# Minibinder against a maltogenic amylase-like enzyme from Halanaerobium saccharolyticum

Target sequence: MVWLKVNPNYKEVNVEKVLADPDSLFYFYQKLIKLRQESIYAETLIDGSYQQLLEENQDSMAYFRIGSEKKVLVIANFRSEKINLELNYQIRKLILSNYTDGEGRLKAAQGKINYIFRPFETLVLEVE

Starting binder: SKIIKKLKKIFKKLEKKIKKDKNPKKLMKKFLKMMILILLFMGLEEIIKIFKKILKKAKKNKPKSEKESLKEFAEEIIKILDEEEKK

Modelled complex:
Amino acid sequence: MVWLKVNPNYKEVNVEKVLADPDSLFYFYQKLIKLRQESIYAETLIDGSYQQLLEENQDSMAYFRIGSEKKVLVIANFRSEKINLELNYQIRKLILSNYTDGEGRLKAAQGKINYIFRPFETLVLEVE
Amino acid sequence: SKIIKKLKKIFKKLEKKIKKDKNPKKLMKKFLKMMILILLFMGLEEIIKIFKKILKKAKKNKPKSEKESLKEFAEEIIKILDEEEKK
């Protein structure tokens, strides 16, 4: 999302509505900061250990954040094209994605090990 | 470190794509949200400071095209990654 103009003529745009827009870059950033600082995942995302995954795969980025109570997987497609990545994990919950329909797609892929990641698709998952 | 070098390479590819694309729309939004997710959740406090700085700067400045905003974001991230690589 494009950052909004700050001159008086553009402040007629309701800032609260733009910030509530799920595709808003500002809303997305604020949501992520809140998740990192104030959610049940805060200990994991601030103090948790880091374990890189898929180090040899140049088309992706993946890592764990491992806290005392929660384990979070961040996994992303770095390509502007679809790629296939293995999701051989016990997924408890989709915490967040940069695609709004990520939860539905994960449920539709139930029982499959492989997941087709759309361009730049990134999943933040609570795993066991 | 190898992680910082990998991120730097990816951000440089993004910057080149932004320069080439005439209409960097939904795809570039997905890319930026991806990079925000990856970097913010890695726990690199310096990168978090840069996201805050970019947000604050964008609120103060005159309107910019979506392409210009994306380019500035990518450039700032590359600067941070360059600094971290030298450590």
């Amino acid at each position: 999302m494009v950052w909004l103009k700050v001159n008086p003529n553009y402040k007629e745009v309701n800032v609260e509505k733009v910030l509530a827009d799920p595709d808003s870059l500002f809303y997305f950033y604020q949501k992520l900061i809140k998740l990192r600082q104030e959610s049940i995942y805060a200990e994991t995302l601030i103090d948790g250990s880091y374990q890189q995954l898929l180090e040899e795969n140049q088309d992706s980025m993946a890592y764990f954040r491992i806290g005392s109570e929660k384990k979070v997987l961040v996994i992303a497609n770095f390509r502007s094209e679809k790629i296939n990545l293995e999701l051989n994990y016990q997924i408890r919950k989709l915490i967040l994605s940069n695609y709004t329909d990520g939860e539905g797609r994960l449920k539709a892929a139930q029982g499959k090990i492989n997941y087709i990641f759309r361009p730049f698709e990134t999943l933040v998952l609570e795993v066991e | 470190s190898k992680i910082i070098k990998k991120l730097k390479k990816i951000f440089k590819k993004l910057e080149k794509k932004i320069k080439k694309d005439k209409n960097p729309k939904k795809l570039m939004k997905k890319f930026l949200k991806m990079m925000i997710l990856i970097l913010l959740f890695m726990g690199l406090e310096e990168i978090i400071k840069i996201f805050k700085k970019i947000l604050k700067k964008a609120k103060k400045n005159k309107p910019k095209s979506e392409k210009e905003s994306l380019k500035e974001f990518a450039e700032e991230i590359i600067k941070i990654l360059d600094e971290e690589e030298k450590k």

All structures here are computer models, and all binding effects are predictions drawn from them rather than measurements.

## Helix 2 and the loop at position 63

The first mutant is Leu27→Met/Met34→Gln. Binder Leu27 rests on target Pro119 and Phe120, and Met34 on target Ala76, Phe78, Phe120 and Thr122. As a result of these mutations, predicted affinity holds. Met27 keeps only Phe120, while Gln34 hydrogen-bonds to target Thr122 and the backbone of Asn77 and Phe120, perhaps offsetting lost nonpolar contact. The starting design remains the reference, the best design so far, on which each mutant is built.

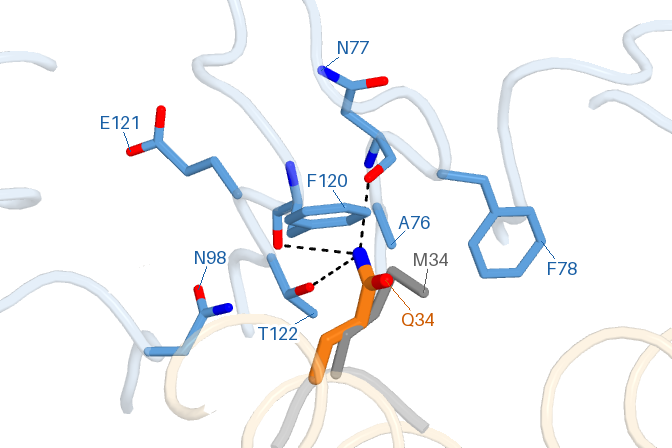
Met34→Gln near target Asn77, Phe78, Phe120 and Thr122, with the old side chain gray, the new one orange and the target blue. Each close-up shows one of several predicted models, with close polar atoms joined by dashes; the text follows the consensus of the predictions, so the two can differ.

Pro63→Glu changes a loop residue with no steady target contact. After this mutation, the binder is predicted to bind as before. Glu63 only grazes target Val15, probably too lightly to matter, and is not kept.

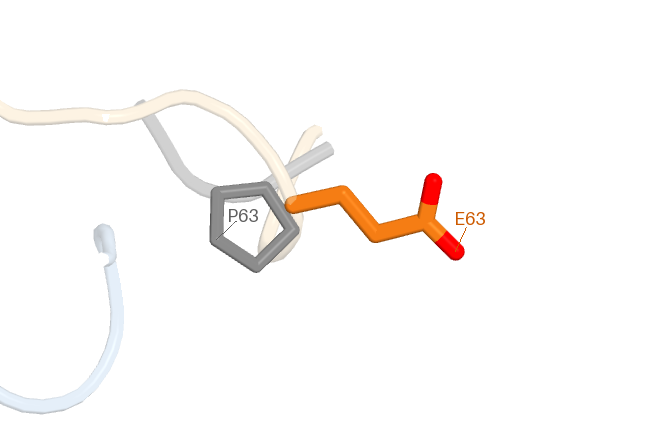
Pro63→Glu, with the old binder overlaid on the new pose and no target residue near enough to draw.

Leu27→His/Phe41→Tyr pairs the position beside target Pro119 and Phe120 with a ring lodged among target Leu32, Leu35, Leu45, Val74 and Val124. With both applied, predicted binding is reduced. His27 keeps its predecessor's partners, but Tyr41 loses Leu35 and both valines, and the binder shifts. Its hydroxyl bonds to the target's Leu32 backbone, yet may suit this nonpolar pocket poorly.

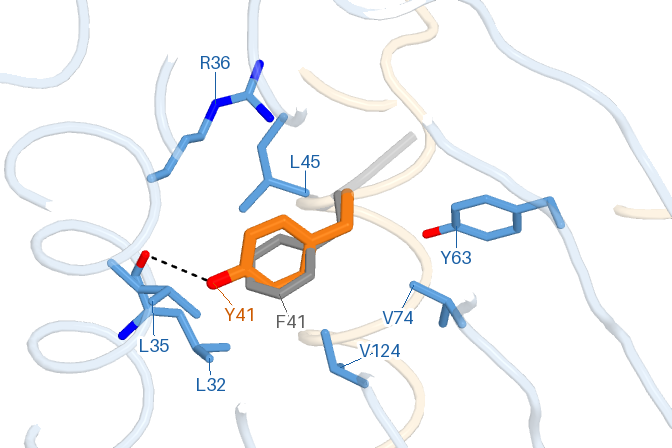
Phe41→Tyr with target Leu32, Leu35, Leu45, Tyr63, Val74 and Val124.

Leu37→Phe/Phe41→Tyr combines that substitution with one at Leu37, which lies against target Phe28, Leu32, Leu96 and Thr122. If these are applied, binding is expected to go down. Phe37 reaches more of the target, but Tyr41 leaves the pocket and touches only target Tyr63. Tyrosine is the shared suspect in this loss and the last, though it is never tested alone.

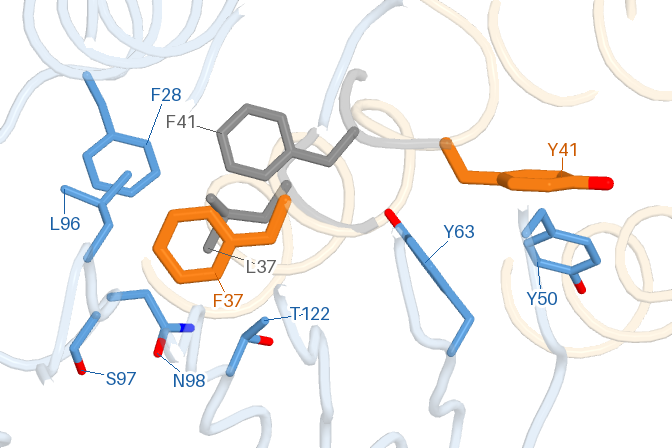
Leu37→Phe/Phe41→Tyr with target Phe28, Tyr63, Leu96 and Thr122.

In Lys9→Glu/Lys30→His/Ile36→Thr, binder Lys9 has no steady partner, Lys30 bonds to target Asn98 and lies along Tyr99 and Phe120, and Ile36 meets target Leu25, Tyr29 and Leu32. Introduced into the reference, these produce no net change in predicted binding, and none is kept. His30 retains a backbone bond and both aromatic partners, and Thr36 trades Leu25 for target Phe28, so the fit seems largely preserved.

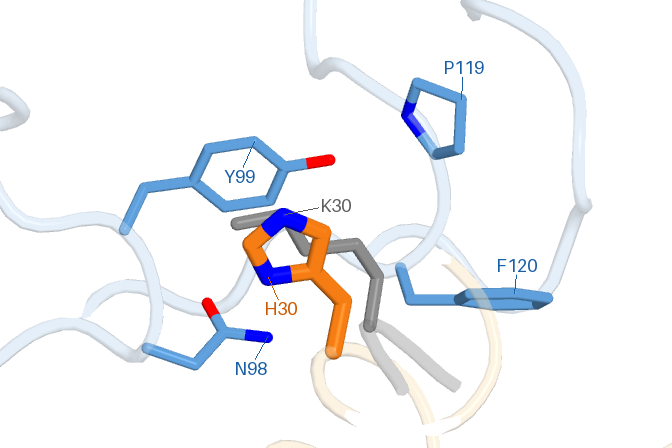
Lys30→His with target Asn98, Tyr99, Pro119 and Phe120.

## Where helix 2 meets helix 3

Met42→Tyr/Asn61→Tyr replaces a methionine lying on target Tyr50, Met61 and Tyr63, and an asparagine without steady contact. As a result, predicted affinity is about the same, and the reference stands. The binder shifts and Tyr42 loses Met61, but its backbone still bonds to target Tyr63 and Arg65, which may explain the tolerance.

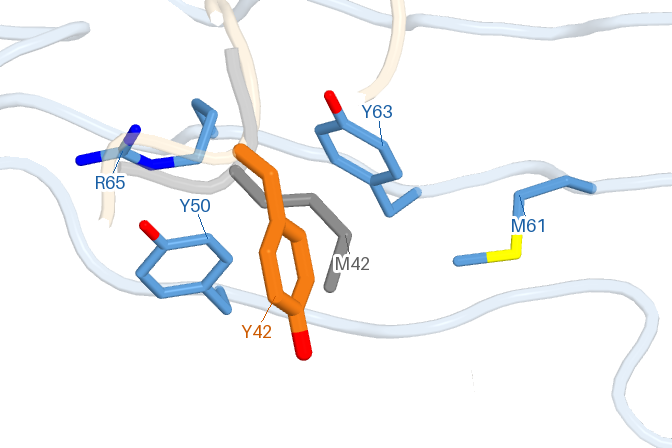
Met42→Tyr with target Tyr50, Met61, Tyr63 and Arg65.

Ile48→Asn alters a helix 3 residue that leans on target Arg36. After this mutation, the binder is predicted to bind more tightly, and the mutant becomes the reference. Asn48 only brushes Arg36, while binder Lys6 gains hydrogen bonds to target Gln58. A polar residue may sit more comfortably beside arginine, but the contacts do not clearly explain the gain.

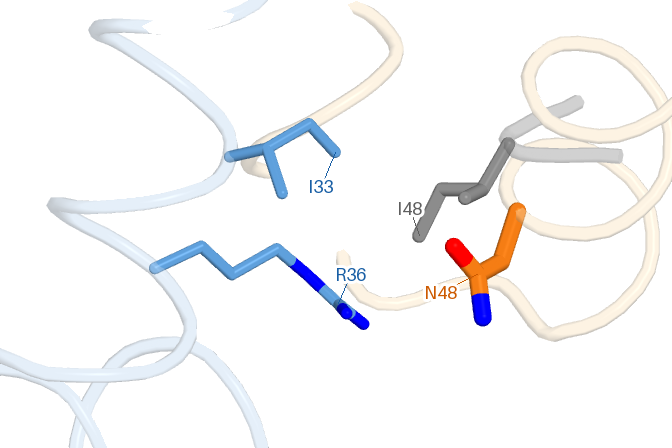
Ile48→Asn with target Ile33 and Arg36.

## The helix 2 face and its neighbors

Phe31→Asp/Lys33→Asp changes a ring touching target Phe120 and a lysine stretched over target Leu25, Phe28 and Asn98. With both applied, predicted binding is reduced. Asp31 still meets Phe120, and Asp33 keeps only Phe28. Short, charged side chains probably cover these nonpolar surfaces poorly, and nearby target Asp23 may repel Asp33.

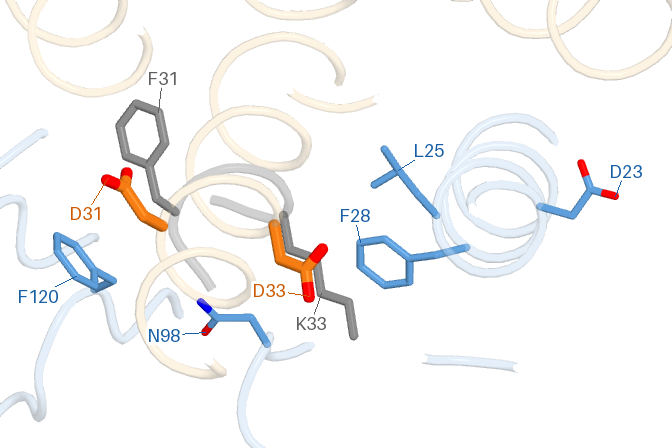
Phe31→Asp/Lys33→Asp with target Asp23, Leu25, Phe28, Asn98 and Phe120.

Phe41→Leu puts a smaller side chain in the target pocket lined by Leu32, Leu35, Leu45, Val74 and Val124. If it is applied, binding is expected to stay flat. Leu41 misses Leu35 but reaches the others, apparently enough in this background. The reference keeps phenylalanine.

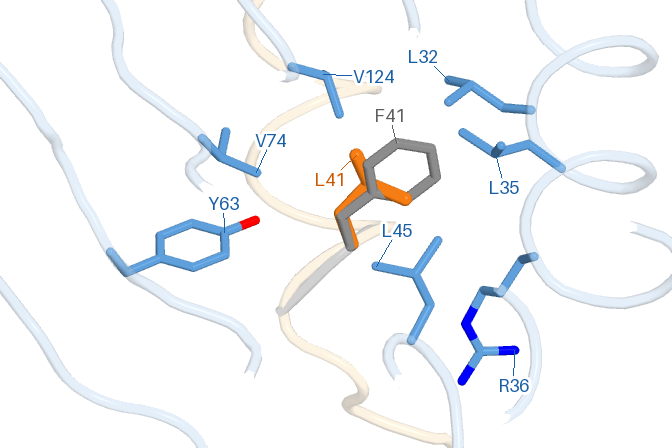
Phe41→Leu with target Leu32, Leu35, Leu45, Val74 and Val124.

Leu27→Ala/Lys30→Leu/Phe73→His alters the binder's contacts around target Asn98, Tyr99, Pro119 and Phe120, plus a helix 4 ring touching target Leu25. Introduced into the reference, these produce a predicted gain in binding, and all are carried forward. Ala27 scarcely reaches Phe120, Leu30 fits against Asn98, Tyr99 and Phe120, and His73 adds target Tyr29. Leucine plausibly suits this aromatic patch, although the mutant cannot separate the contributions.

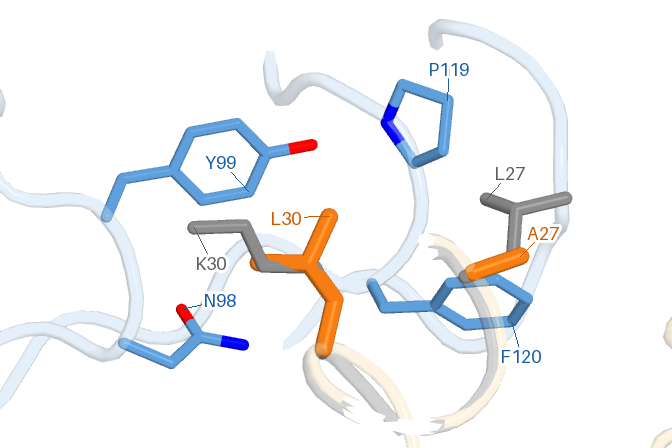
Leu27→Ala/Lys30→Leu with target Asn98, Tyr99, Pro119 and Phe120.

Leu30→Ser shortens that new contact with target Asn98, Tyr99 and Phe120. As a result, predicted affinity decreases. Ser30 keeps the backbone bond to Asn98 but no longer reaches Tyr99. Lysine, histidine and leucine all do, suggesting that this position needs side-chain length.

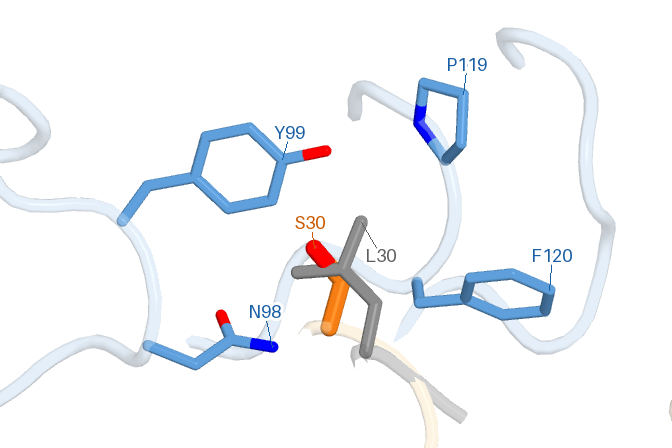
Leu30→Ser with target Asn98, Tyr99, Pro119 and Phe120.

Met35→Phe/Phe41→Leu changes a methionine with no steady contact and the ring in the target's Leu35 and Leu45 pocket. After these mutations, the binder is expected to bind as before, and neither is kept. Phe35 finds no steady partner and Leu41 again misses Leu35, much as it does alone.

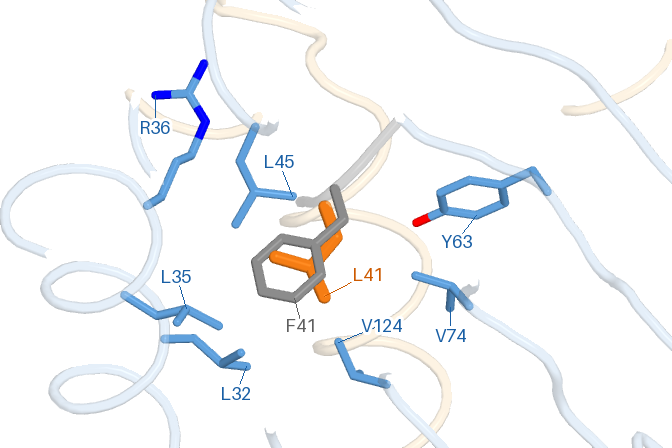
Phe41→Leu in the Met35→Phe mutant, with target Leu32, Leu35 and Leu45.

Ile18→Phe/Phe41→Leu pairs the same pocket mutation with one at a helix 1 residue touching target Phe120. With both applied, predicted binding is reduced. Phe18 still touches Phe120, and the other contacts change as in the previous mutant, so they do not explain the loss. The extra bulk at position 18 may be unwelcome.

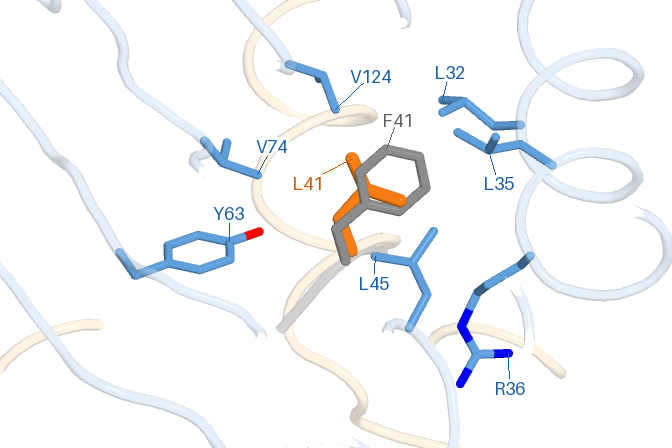
Phe41→Leu in the Ile18→Phe mutant, with target Leu32, Leu35 and Leu45.

## Around the target's helices and Phe78

In Leu37→Ile/Phe51→Tyr, binder Leu37 sits against target Phe28, Leu32, Leu96 and Thr122, and Phe51 against target Tyr29. If these are applied, binding is expected to go up, making this the new reference. Ile37 keeps the same partners, while Tyr51 extends to target Leu19, Phe26 and Ile33. That broader coverage is a plausible cause, though neither mutation is tested alone.

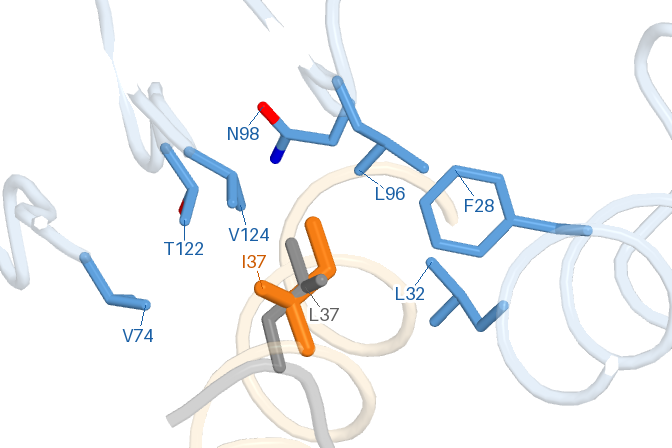
Leu37→Ile with target Phe28, Leu32, Leu96 and Thr122.

Lys33→Val/Gly43→Tyr replaces a lysine that bonds to the target's Asp23 backbone and covers Leu25, Phe28 and Asn98, and a loop glycine skimming target Arg36 and Arg65. Introduced into the reference, these produce a large predicted loss in binding. Val33 loses Asp23 and Leu25, Tyr43 makes only glancing contacts, and the binder shifts. Lysine's reach, glycine's freedom to form the turn, or both may be needed.

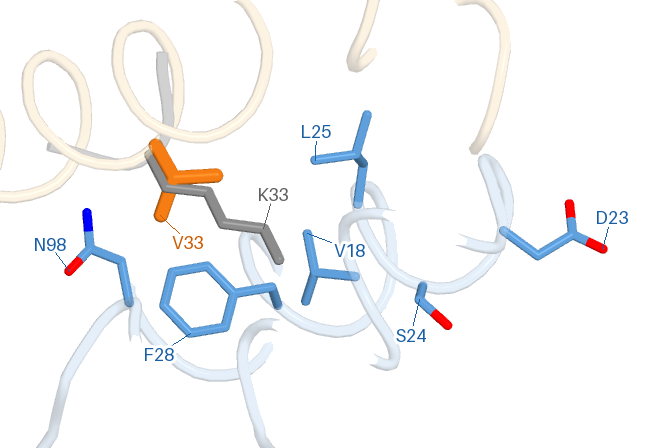
Lys33→Val with target Asp23, Leu25, Phe28 and Asn98.

Met35→Phe/Lys62→Gly changes two residues without steady target contacts. As a result, predicted affinity increases, and both join the reference. Phe35 now meets target Phe78, binder Leu55 gains target Leu19 and Phe26, and binder Pro63 gains target Val18. The aromatic contact may help, as may a more pliable loop. The earlier Phe35 mutant shows neither that contact nor a gain, so context seems to matter.

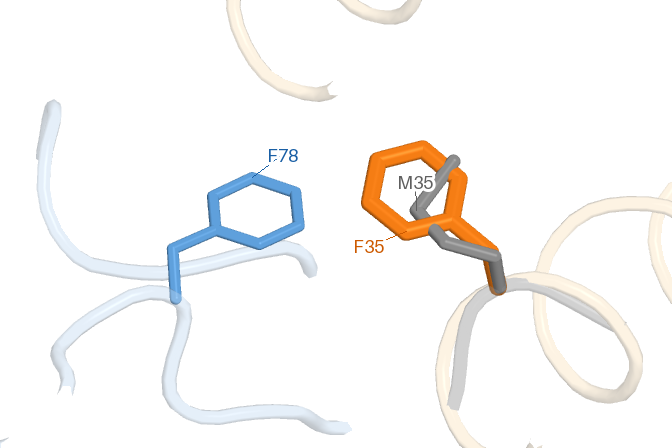
Met35→Phe with target Phe78.

Phe41→Leu is tried on this reference, where the ring touches target Leu32, Leu35, Arg36, Leu45, Val74 and Val124. After this mutation, the binder is predicted to bind more loosely. Leu41 loses Leu32 and Arg36. Tolerated in two earlier mutants, leucine seems to underfill the pocket in this one.

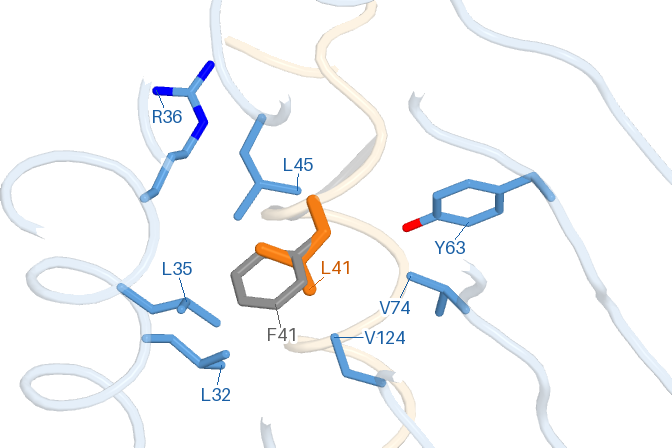
Phe41→Leu with target Leu32, Leu35, Arg36, Leu45, Val74 and Val124.

## What the target favors

The best design carries Leu27→Ala/Lys30→Leu/Met35→Phe/Leu37→Ile/Ile48→Asn/Phe51→Tyr/Lys62→Gly/Phe73→His. It is predicted to bind far better than the start, with a confidently modelled interface.

Final binder: SKIIKKLKKIFKKLEKKIKKDKNPKKAMKLFLKMFIIILLFMGLEEINKIYKKILKKAKKNGPKSEKESLKEHAEEIIKILDEEEKK

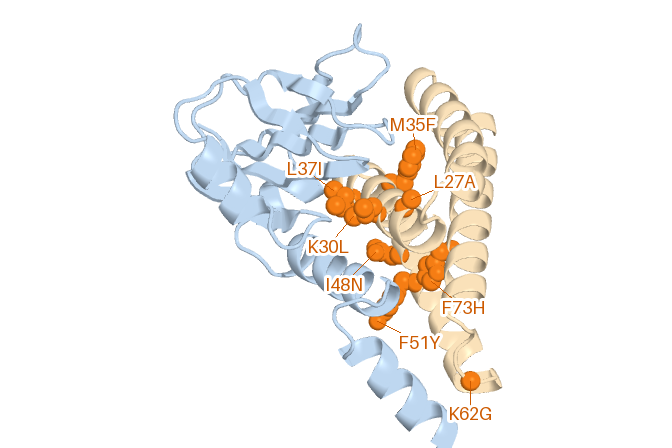
The final complex, with the target pale blue, the binder pale orange and the side chains that differ from the start as orange spheres.

The predictions favor a largely nonpolar helix 2, with phenylalanine at binder position 41 filling the pocket around target Leu35 and Leu45. They favor an aliphatic residue at 37 against target Phe28 and Leu96, a side chain at 30 long enough to reach target Tyr99, and lysine at 33 across target Leu25 and Phe28. Binder Met34, Phe35 and Ile38 cover target Phe78, while the backbone at 38, 41 and 42 bonds to target Tyr63 or Arg65.

On helix 3, the predictions favor asparagine over isoleucine at 48 and, with less certain credit, tyrosine at 51 against target Phe26 and Tyr29. They disfavor serine at 30 and, in the final background, leucine at 41. Tyrosine at 41 or 43, phenylalanine at 18 or 37, aspartate at 31 or 33 and valine at 33 also look best avoided, though each is seen only in combination.